Biochemist: This site asks a binder to cover greasy helical side chains while satisfying the charged groups beside them. The target is tRNA 2-thiouridine synthesizing protein A from Micrococcales, and the binder is a nanobody, numbered sequentially rather than by an antibody scheme.

The target: MTVHIDGGDLGCARLLVLLRDRARELAPGTVVHLTTSDPVAPVDLPAWCRLTGHRYLGPVPDGPPPATYAVEVVAGARATDPERPWHLAAGGAADG

The starting binder: QVQLQESGGGLVQPGGSLRLSCAASGFTVSKYVMSWVRQAPGEGREWVSDIFASGGITFYADSVKGRFTIARDNVKNTLYLLMDSLKSDDTAVYYCARQRPGSFEEGDDKYAHWGQGTQVTVSS

Predicted complex (target, then binder):
Amino acid sequence: MTVHIDGGDLGCARLLVLLRDRARELAPGTVVHLTTSDPVAPVDLPAWCRLTGHRYLGPVPDGPPPATYAVEVVAGARATDPERPWHLAAGGAADG
Amino acid sequence: QVQLQESGGGLVQPGGSLRLSCAASGFTVSKYVMSWVRQAPGEGREWVSDIFASGGITFYADSVKGRFTIARDNVKNTLYLLMDSLKSDDTAVYYCARQRPGSFEEGDDKYAHWGQGTQVTVSS
Repeated sequence: MTVHIDGGDLGCARLLVLLRDRARELAPGTVVHLTTSDPVAPVDLPAWCRLTGHRYLGPVPDGPPPATYAVEVVAGARATDPERPWHLAAGGAADG
Repeated sequence: QVQLQESGGGLVQPGGSLRLSCAASGFTVSKYVMSWVRQAPGEGREWVSDIFASGGITFYADSVKGRFTIARDNVKNTLYLLMDSLKSDDTAVYYCARQRPGSFEEGDDKYAHWGQGTQVTVSS
């Protein structure tokens, strides 16, 4: 199943919050297509996936403009801190 | 040409503090995910911390969280690691590294460029 997120003109910090929140609701194996105009998304998204354990699938060639990237939701991936979405939770669930 | 030069290491007592610096040239640090990675004698490399291209986004290994702070100065094009409450387990060579952007295999080739490292020794 593929889920689409329109990130619009949001900066990457807010984009990662949207992705985190949506990934918590999705079954493992779900592919999220994230559309964004943020030029650092292809830099920060792979790094975020590496840290959380989700799988970065890369750009989607036929995806909506200006750019669309795919991330696969992985079971047991680490959540980020809800108040600081760019910080990993200290040994526990981020939704505290 | 891309160059990274670490400095600021040294000998420090347990509980002490150090600030490591990484002067970068040939690229703009704020356009990349920058990392600190350390290697203790006889051990593999251990990731310490990242600062994302979207400044203010930082991550830390559990072993250093609450004690270390990654920062960068975009005017000086310099990456920092502020180390507090140092322990003997923090003894290592510390490297700054630039992550490879885009698609890559997890756990392999994620760092395109490395510095030469700076030694931190924590002993009484």

Structural biologist: The structures and outcomes are all computed, with nothing measured by experiment.

Biochemist: In the binder's CDR2, D50 grazes target L51, while A53 rests on target V40 and V43 and hydrogen-bonds through its backbone to D44. Is D50Y+A53Y an upgrade over the start?

Structural biologist: No, it's a large predicted downgrade, with no reliable binding pose. The rings may be too bulky, though this pair cannot apportion blame.

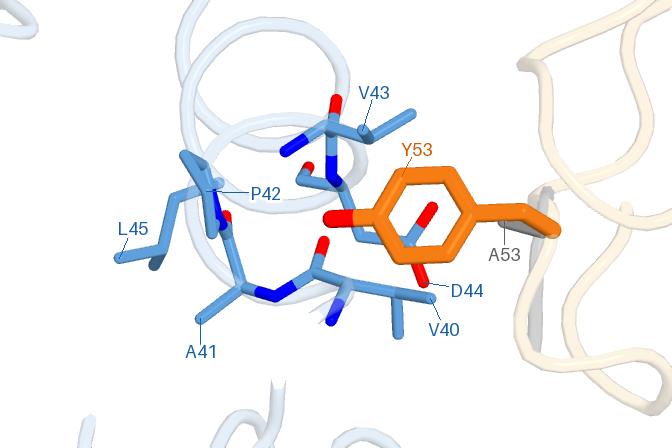
A53Y laid onto the earlier pose, with the old side chain gray, the new one orange and target residues, including V40, V43 and D44, blue. The close-ups each come from a single predicted structure, whose polar contacts are dashed; the description keeps to bonds found in a majority of the models.

Biochemist: Binder I57, also in CDR2, lies against target A13 and W86. Does I57L leave binding intact?

Structural biologist: Yes, predicted binding is essentially untouched. The pose shifts and leucine meets target A13 and L16, apparently an even hydrophobic trade. The start remains the running best.

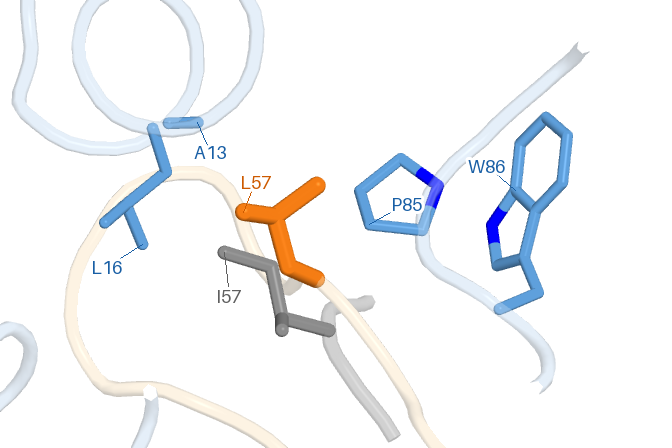
I57L beside target A13, L16 and W86.

Biochemist: In CDR3, binder S103 brushes target Y56, and E106 has no lasting contact. Does S103N+E106G make it bind better?

Structural biologist: No, modelled binding stays about the same, so neither is kept. In a shifted pose, N103 hydrogen-bonds to the target Y56 backbone and binder F59 reaches target W48, without net benefit.

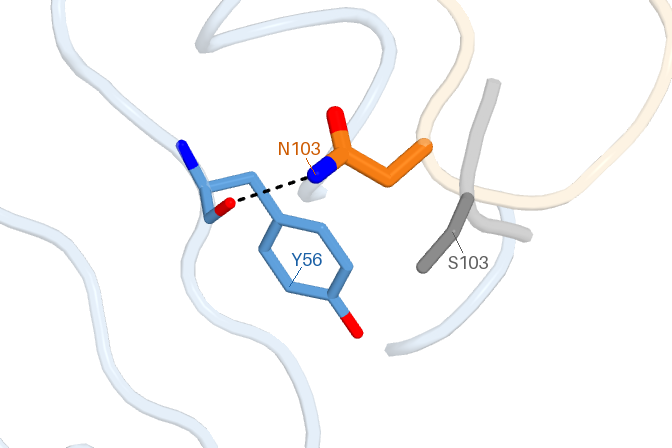
S103N near target Y56, with the old binder laid onto the new pose.

Biochemist: In the same loop, G102 skims target P42, P46 and Y56, and binder K110 leans on target R50. Is binding better after G102D+K110R, or not?

Structural biologist: Better, the prediction says, and this becomes the running best. D102 sits on target P42, bonds with it backbone to backbone, and hydrogen-bonds to target Y56. R110 lies against target R50 despite their like charges. Binder S103 gains a backbone bond to R50, and binder F104 settles on target Y56 and L57. The loop seems better anchored, but the credit belongs to the pair.

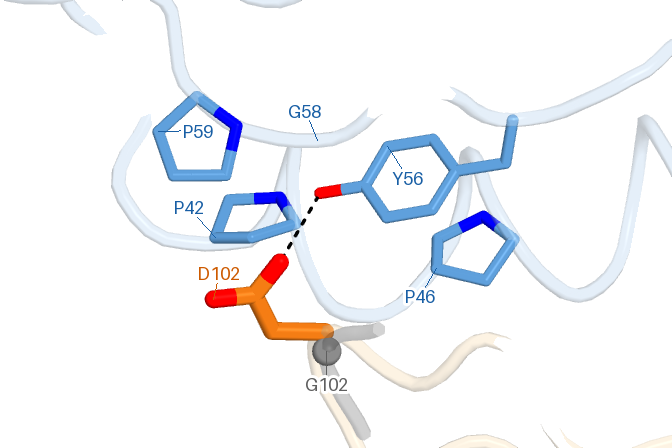
G102D among target P42, P46 and Y56.

Biochemist: Back to binder D50 and its faint contact with target L51. Is D50Y alone an upgrade over the running best?

Structural biologist: No, it's a steep computed downgrade, and no trustworthy pose emerges. This change does the damage unaided, suggesting that a residue with little target contact can still lack room for a ring.

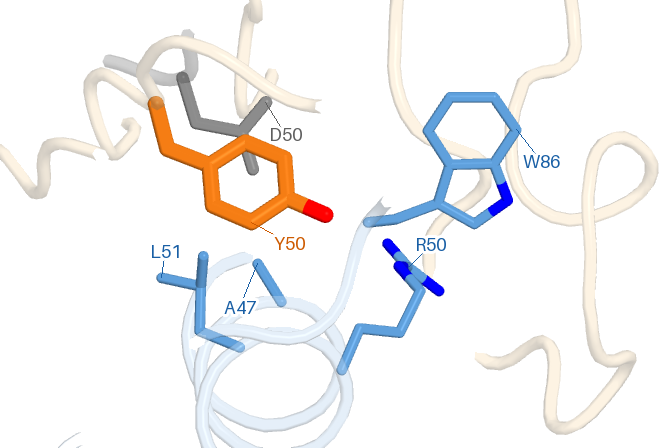
D50Y near target A47, R50, L51 and W86.

Biochemist: Binder F52 in CDR2 nestles among target L16, D44, A47, W48 and L51. Does F52V leave binding intact?

Structural biologist: No, it severely impairs predicted binding, and the binder cannot be placed with confidence. Valine is hydrophobic too, but probably too short to fill the ring's space.

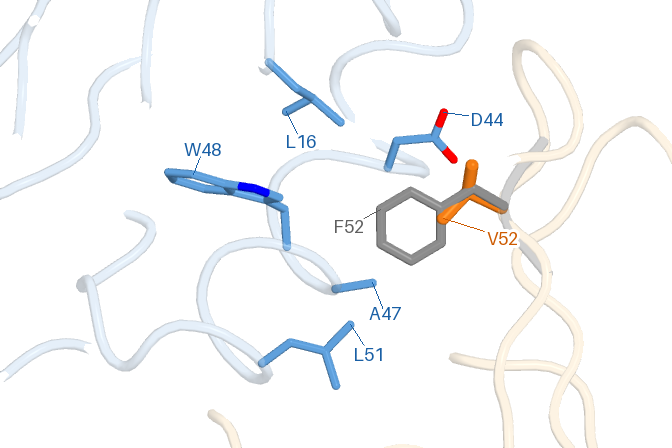
F52V laid onto the earlier pose, among target L16, D44, A47, W48 and L51.

Biochemist: In CDR3, Q99 hydrogen-bonds to target R50, and binder F104 covers target Y56, L57 and G58. Does Q99N+F104T improve binding?

Structural biologist: No, it's expected to bind worse. T104 still touches target Y56 and L57, but N99 has no stable partner, and the backbone bonds from binder S103 and E105 to R50 disappear. The shorter amide may fall short of R50, though neither change is isolated.

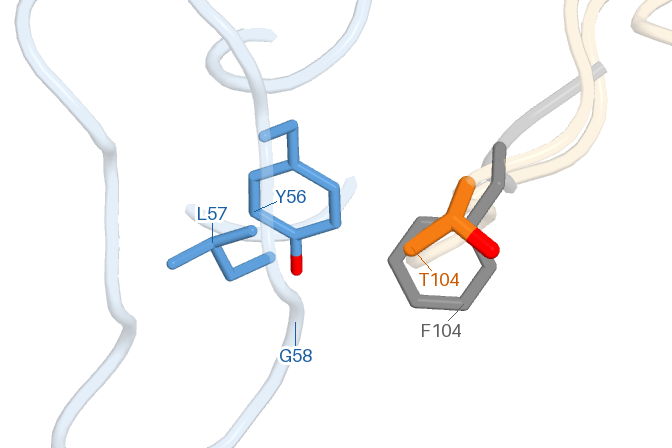
F104T against target Y56, L57 and G58.

Biochemist: So binder F104 still covers that target strand. Is binding better after F104D, or not?

Structural biologist: Better, yes, as modelled, and F104D joins the running best. D104 only grazes target R50 and Y56, so the ring's packing appears dispensable. A negative charge near R50 may help, but the contacts alone don't explain the gain.

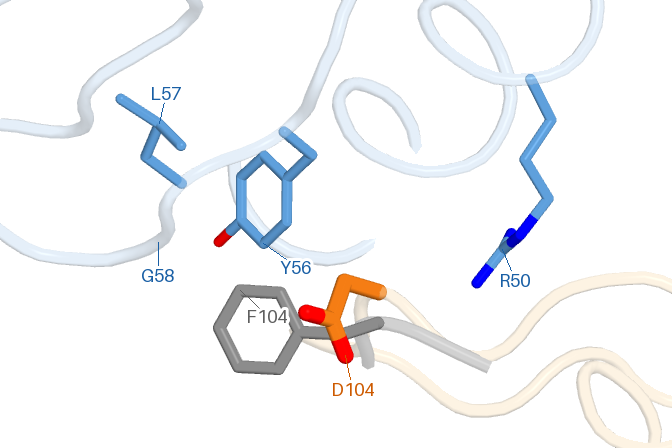
F104D near target R50, Y56, L57 and G58.

Biochemist: Binder Y32 in CDR1 just reaches target V43, while F59 in CDR2 presses on target L51, W86 and L88. Is Y32R+F59V an upgrade?

Structural biologist: No, it's a major predicted downgrade, without a dependable pose. Shrinking F59 plausibly uncovers a hydrophobic patch, but the new arginine could also be responsible.

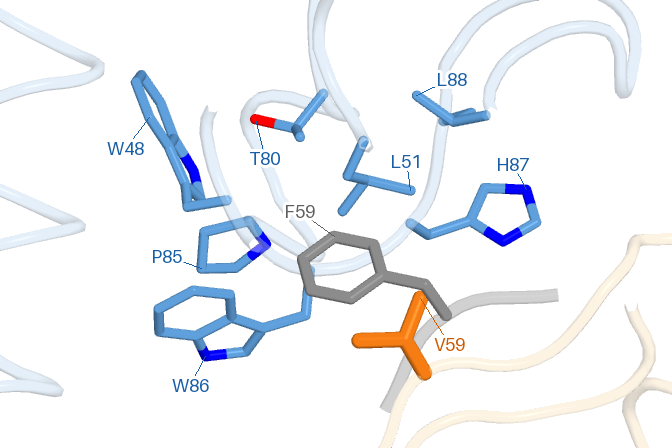
F59V beside target L51, W86, H87 and L88.

Biochemist: Binder R110 lies against target R50, positive beside positive. Does R110N leave binding intact?

Structural biologist: No, computed binding is badly impaired. N110 touches R50 and even hydrogen-bonds to it, and contacts appear elsewhere, including binder F59 and Y60 on target H87. But binder P101 loses target V43, and binder D102 loses target P42. A long side chain here may hold CDR3 in place, outweighing the charge repulsion.

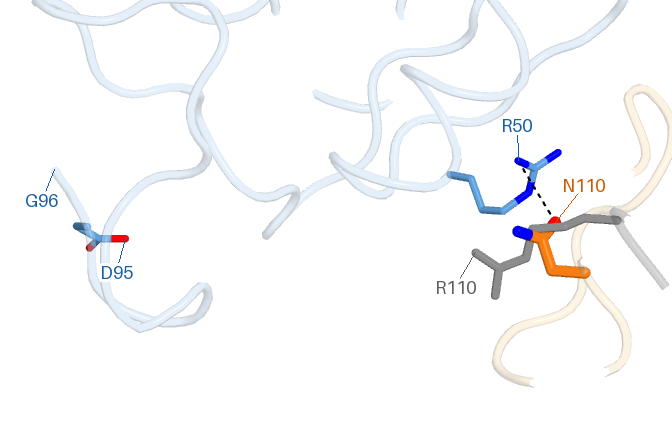
R110N with target R50, D95 and G96.

Biochemist: Binder S54 in CDR2 hydrogen-bonds to target D44 through backbone and side chain. Quick question: does S54N make it bind better?

Structural biologist: No, it binds worse in the model. N54 keeps only the backbone bond, although binder F59 picks up target H87. The small hydroxyl probably fits this spot better than an amide.

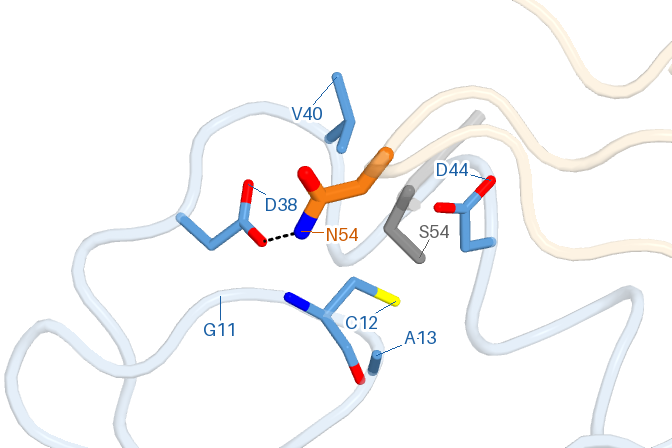
S54N near target C12, A13 and D44.

Biochemist: Binder I57 now touches target A13, while binder D102 contacts and hydrogen-bonds with target P42 and Y56. Is binding better after I57L+D102N, or not?

Structural biologist: Better, by prediction, and both are carried forward. Binder L57 spans target A13 and W86, and N102 keeps the hydrogen bonds. The binder's S54 hydroxyl trades target D44 for the A13 backbone. Since I57L alone is neutral in the starting design, removing the charge at 102 may be what helps, but the different background leaves that uncertain.

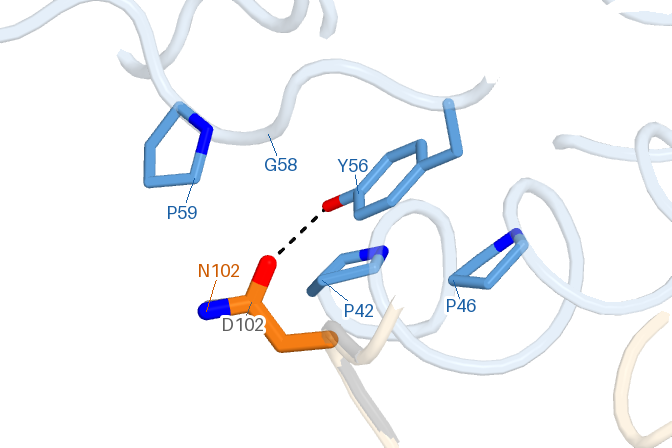
D102N among target P42, P46 and Y56.

Biochemist: Binder S54 now touches target C12 and bonds to the C12 and A13 backbone, as well as to D44. In CDR3, the E105 backbone bonds to target R50. Is S54Y+E105V an upgrade?

Structural biologist: No, it's a large modelled downgrade. The pose shifts, and Y54 lies on target G11, C12 and A13 without serine's hydrogen bonds there. The bonds to D44 and R50 survive. Crowding by the ring is plausible, though losing glutamate may contribute.

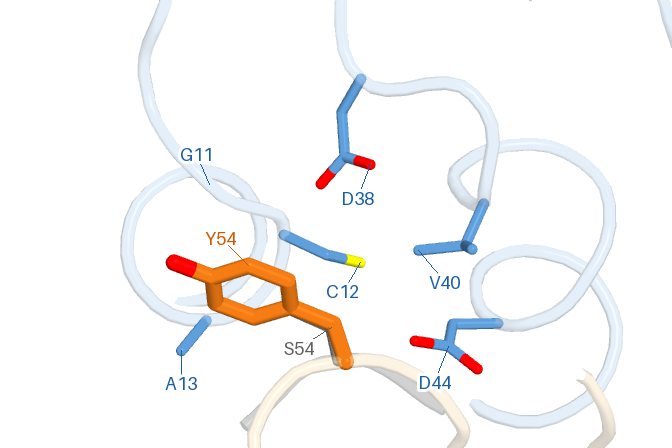
S54Y beside target G11, C12, A13 and D44.

Biochemist: Binder A53 rests on target V40 and, like binder S54, offers its backbone to target D44. Does A53G+S54D leave binding intact?

Structural biologist: No, predicted binding suffers greatly, and no convincing pose remains. Aspartate could repel D44, while glycine removes a packing methyl and may loosen the turn.

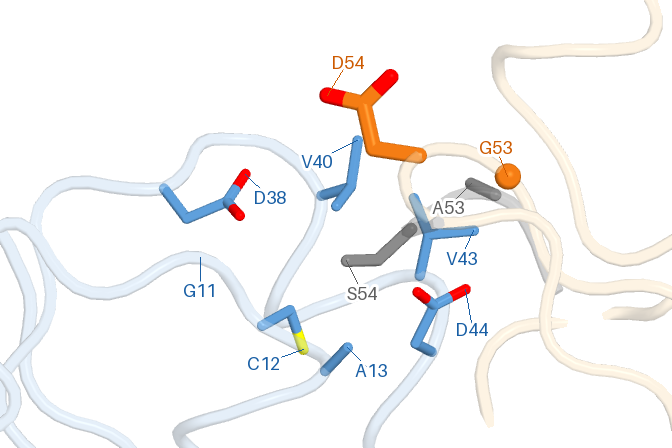
A53G+S54D laid onto the earlier pose, near target C12, A13, V40 and D44.

Biochemist: Binder G107 in CDR3 has no persistent target contact. Does G107A make it bind better?

Structural biologist: No, it's expected to bind far worse. A107 finds no steady partner either, but the pose shifts, and binder V33, L57 and P101 lose target D44, W86 and V43, respectively. Glycine may permit a loop shape that alanine resists.

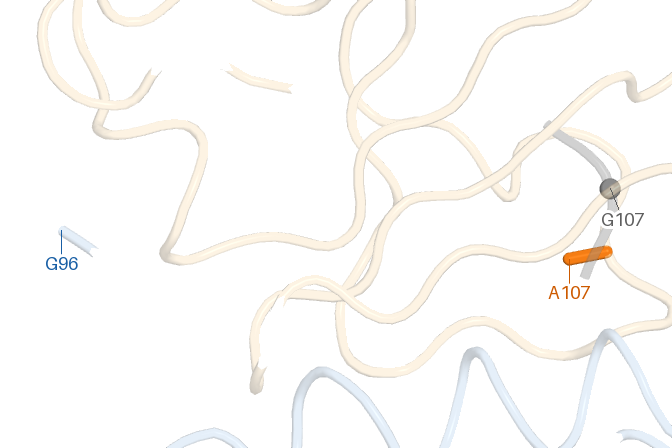
G107A with target G96.

Biochemist: Binder L57 sits on target A13 and W86. Is binding better after L57M, or not?

Structural biologist: Not better; computed binding is about unchanged, so leucine stays. Methionine keeps those contacts and adds target L16. The position seems tolerant of similarly sized hydrophobic side chains.

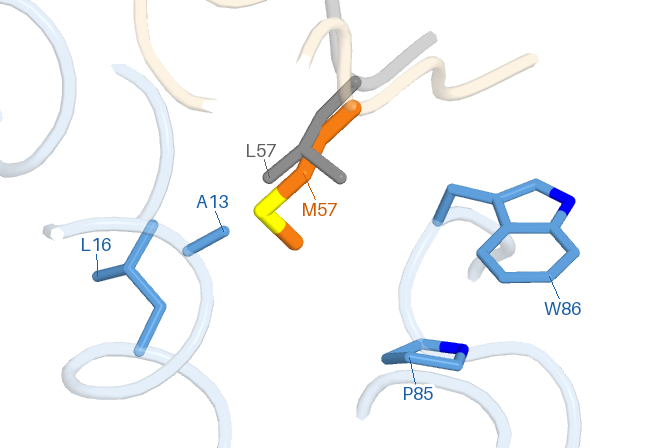
L57M beside target A13, L16 and W86.

Biochemist: Binder V33 in CDR1 fits against target V43, D44 and A47, and binder N102 holds target P42 and Y56. Is V33K+N102L an upgrade?

Structural biologist: No, it's a severe predicted downgrade, with no credible pose. Lysine brings length and charge to a largely nonpolar spot, and leucine's side chain cannot hydrogen-bond to Y56. Either could be the cause.

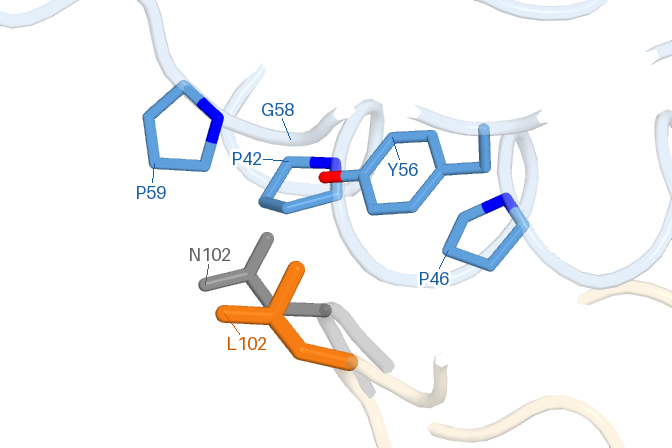
N102L laid onto the earlier pose, near target P42, P46 and Y56.

Biochemist: Binder E105 engages target R50 through its backbone. Does E105G leave binding intact?

Structural biologist: No, it impairs modelled binding. The bond persists and binder S54 gains packing against target A13, so the contacts don't explain the loss. Added flexibility or the missing negative charge near R50 might.

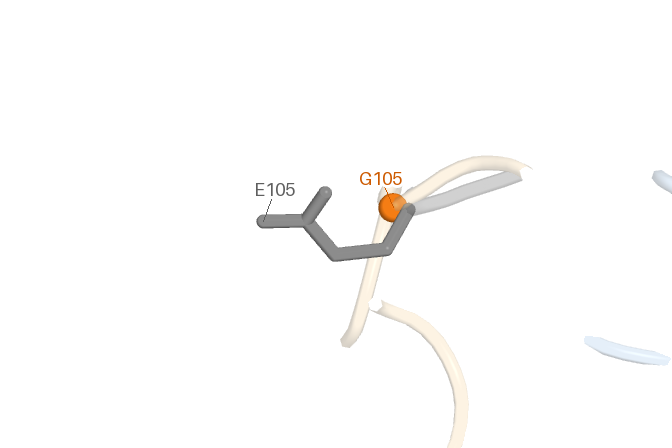
E105G, with no target residue close enough to be drawn.

Biochemist: Which design is best overall?

Structural biologist: The one carrying I57L+G102N+F104D+K110R, which is predicted to bind far better than the start and has a confidently modelled interface.

Its sequence: QVQLQESGGGLVQPGGSLRLSCAASGFTVSKYVMSWVRQAPGEGREWVSDIFASGGLTFYADSVKGRFTIARDNVKNTLYLLMDSLKSDDTAVYYCARQRPNSDEEGDDRYAHWGQGTQVTVSS

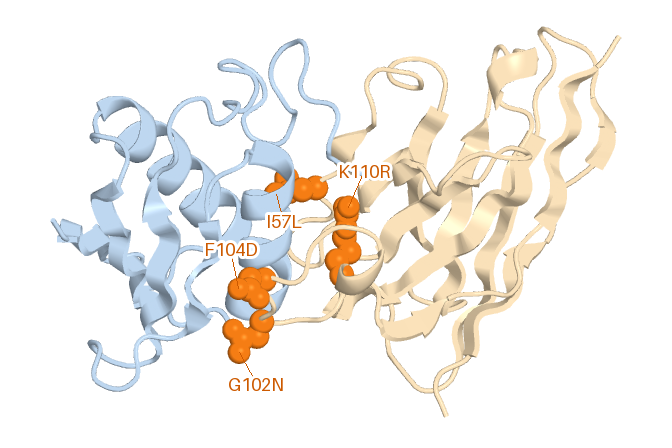
The whole final complex, with the target pale blue, the binder pale orange and side chains that differ from the start as orange spheres.

Biochemist: So what does this target want from a binder?

Structural biologist: The predictions favor a hydrophobic core with closely fitted polar edges. Binder F52 supplies an aromatic ring against the target's helices, flanked by compact V33, a medium hydrophobic residue at 57, and W47 and F59, which both meet target L51. Small binder residues A53 and S54 present their backbone to target D44, with the serine hydroxyl reaching the target backbone at C12 and A13.

In CDR3, they favor a hydrogen-bonding side chain at 102 for target Y56, aspartate over phenylalanine at 104, and glycine at 107. Target R50 is surrounded by binder Q99, the backbone of S103 and E105, and a long side chain at 110.

They argue against tyrosine at binder 50, shrinking 52 or 110, enlarging 54 or 107, and glycine at 105. New charges at binder 32, 33 and 54 also look risky, though those appear only alongside other changes.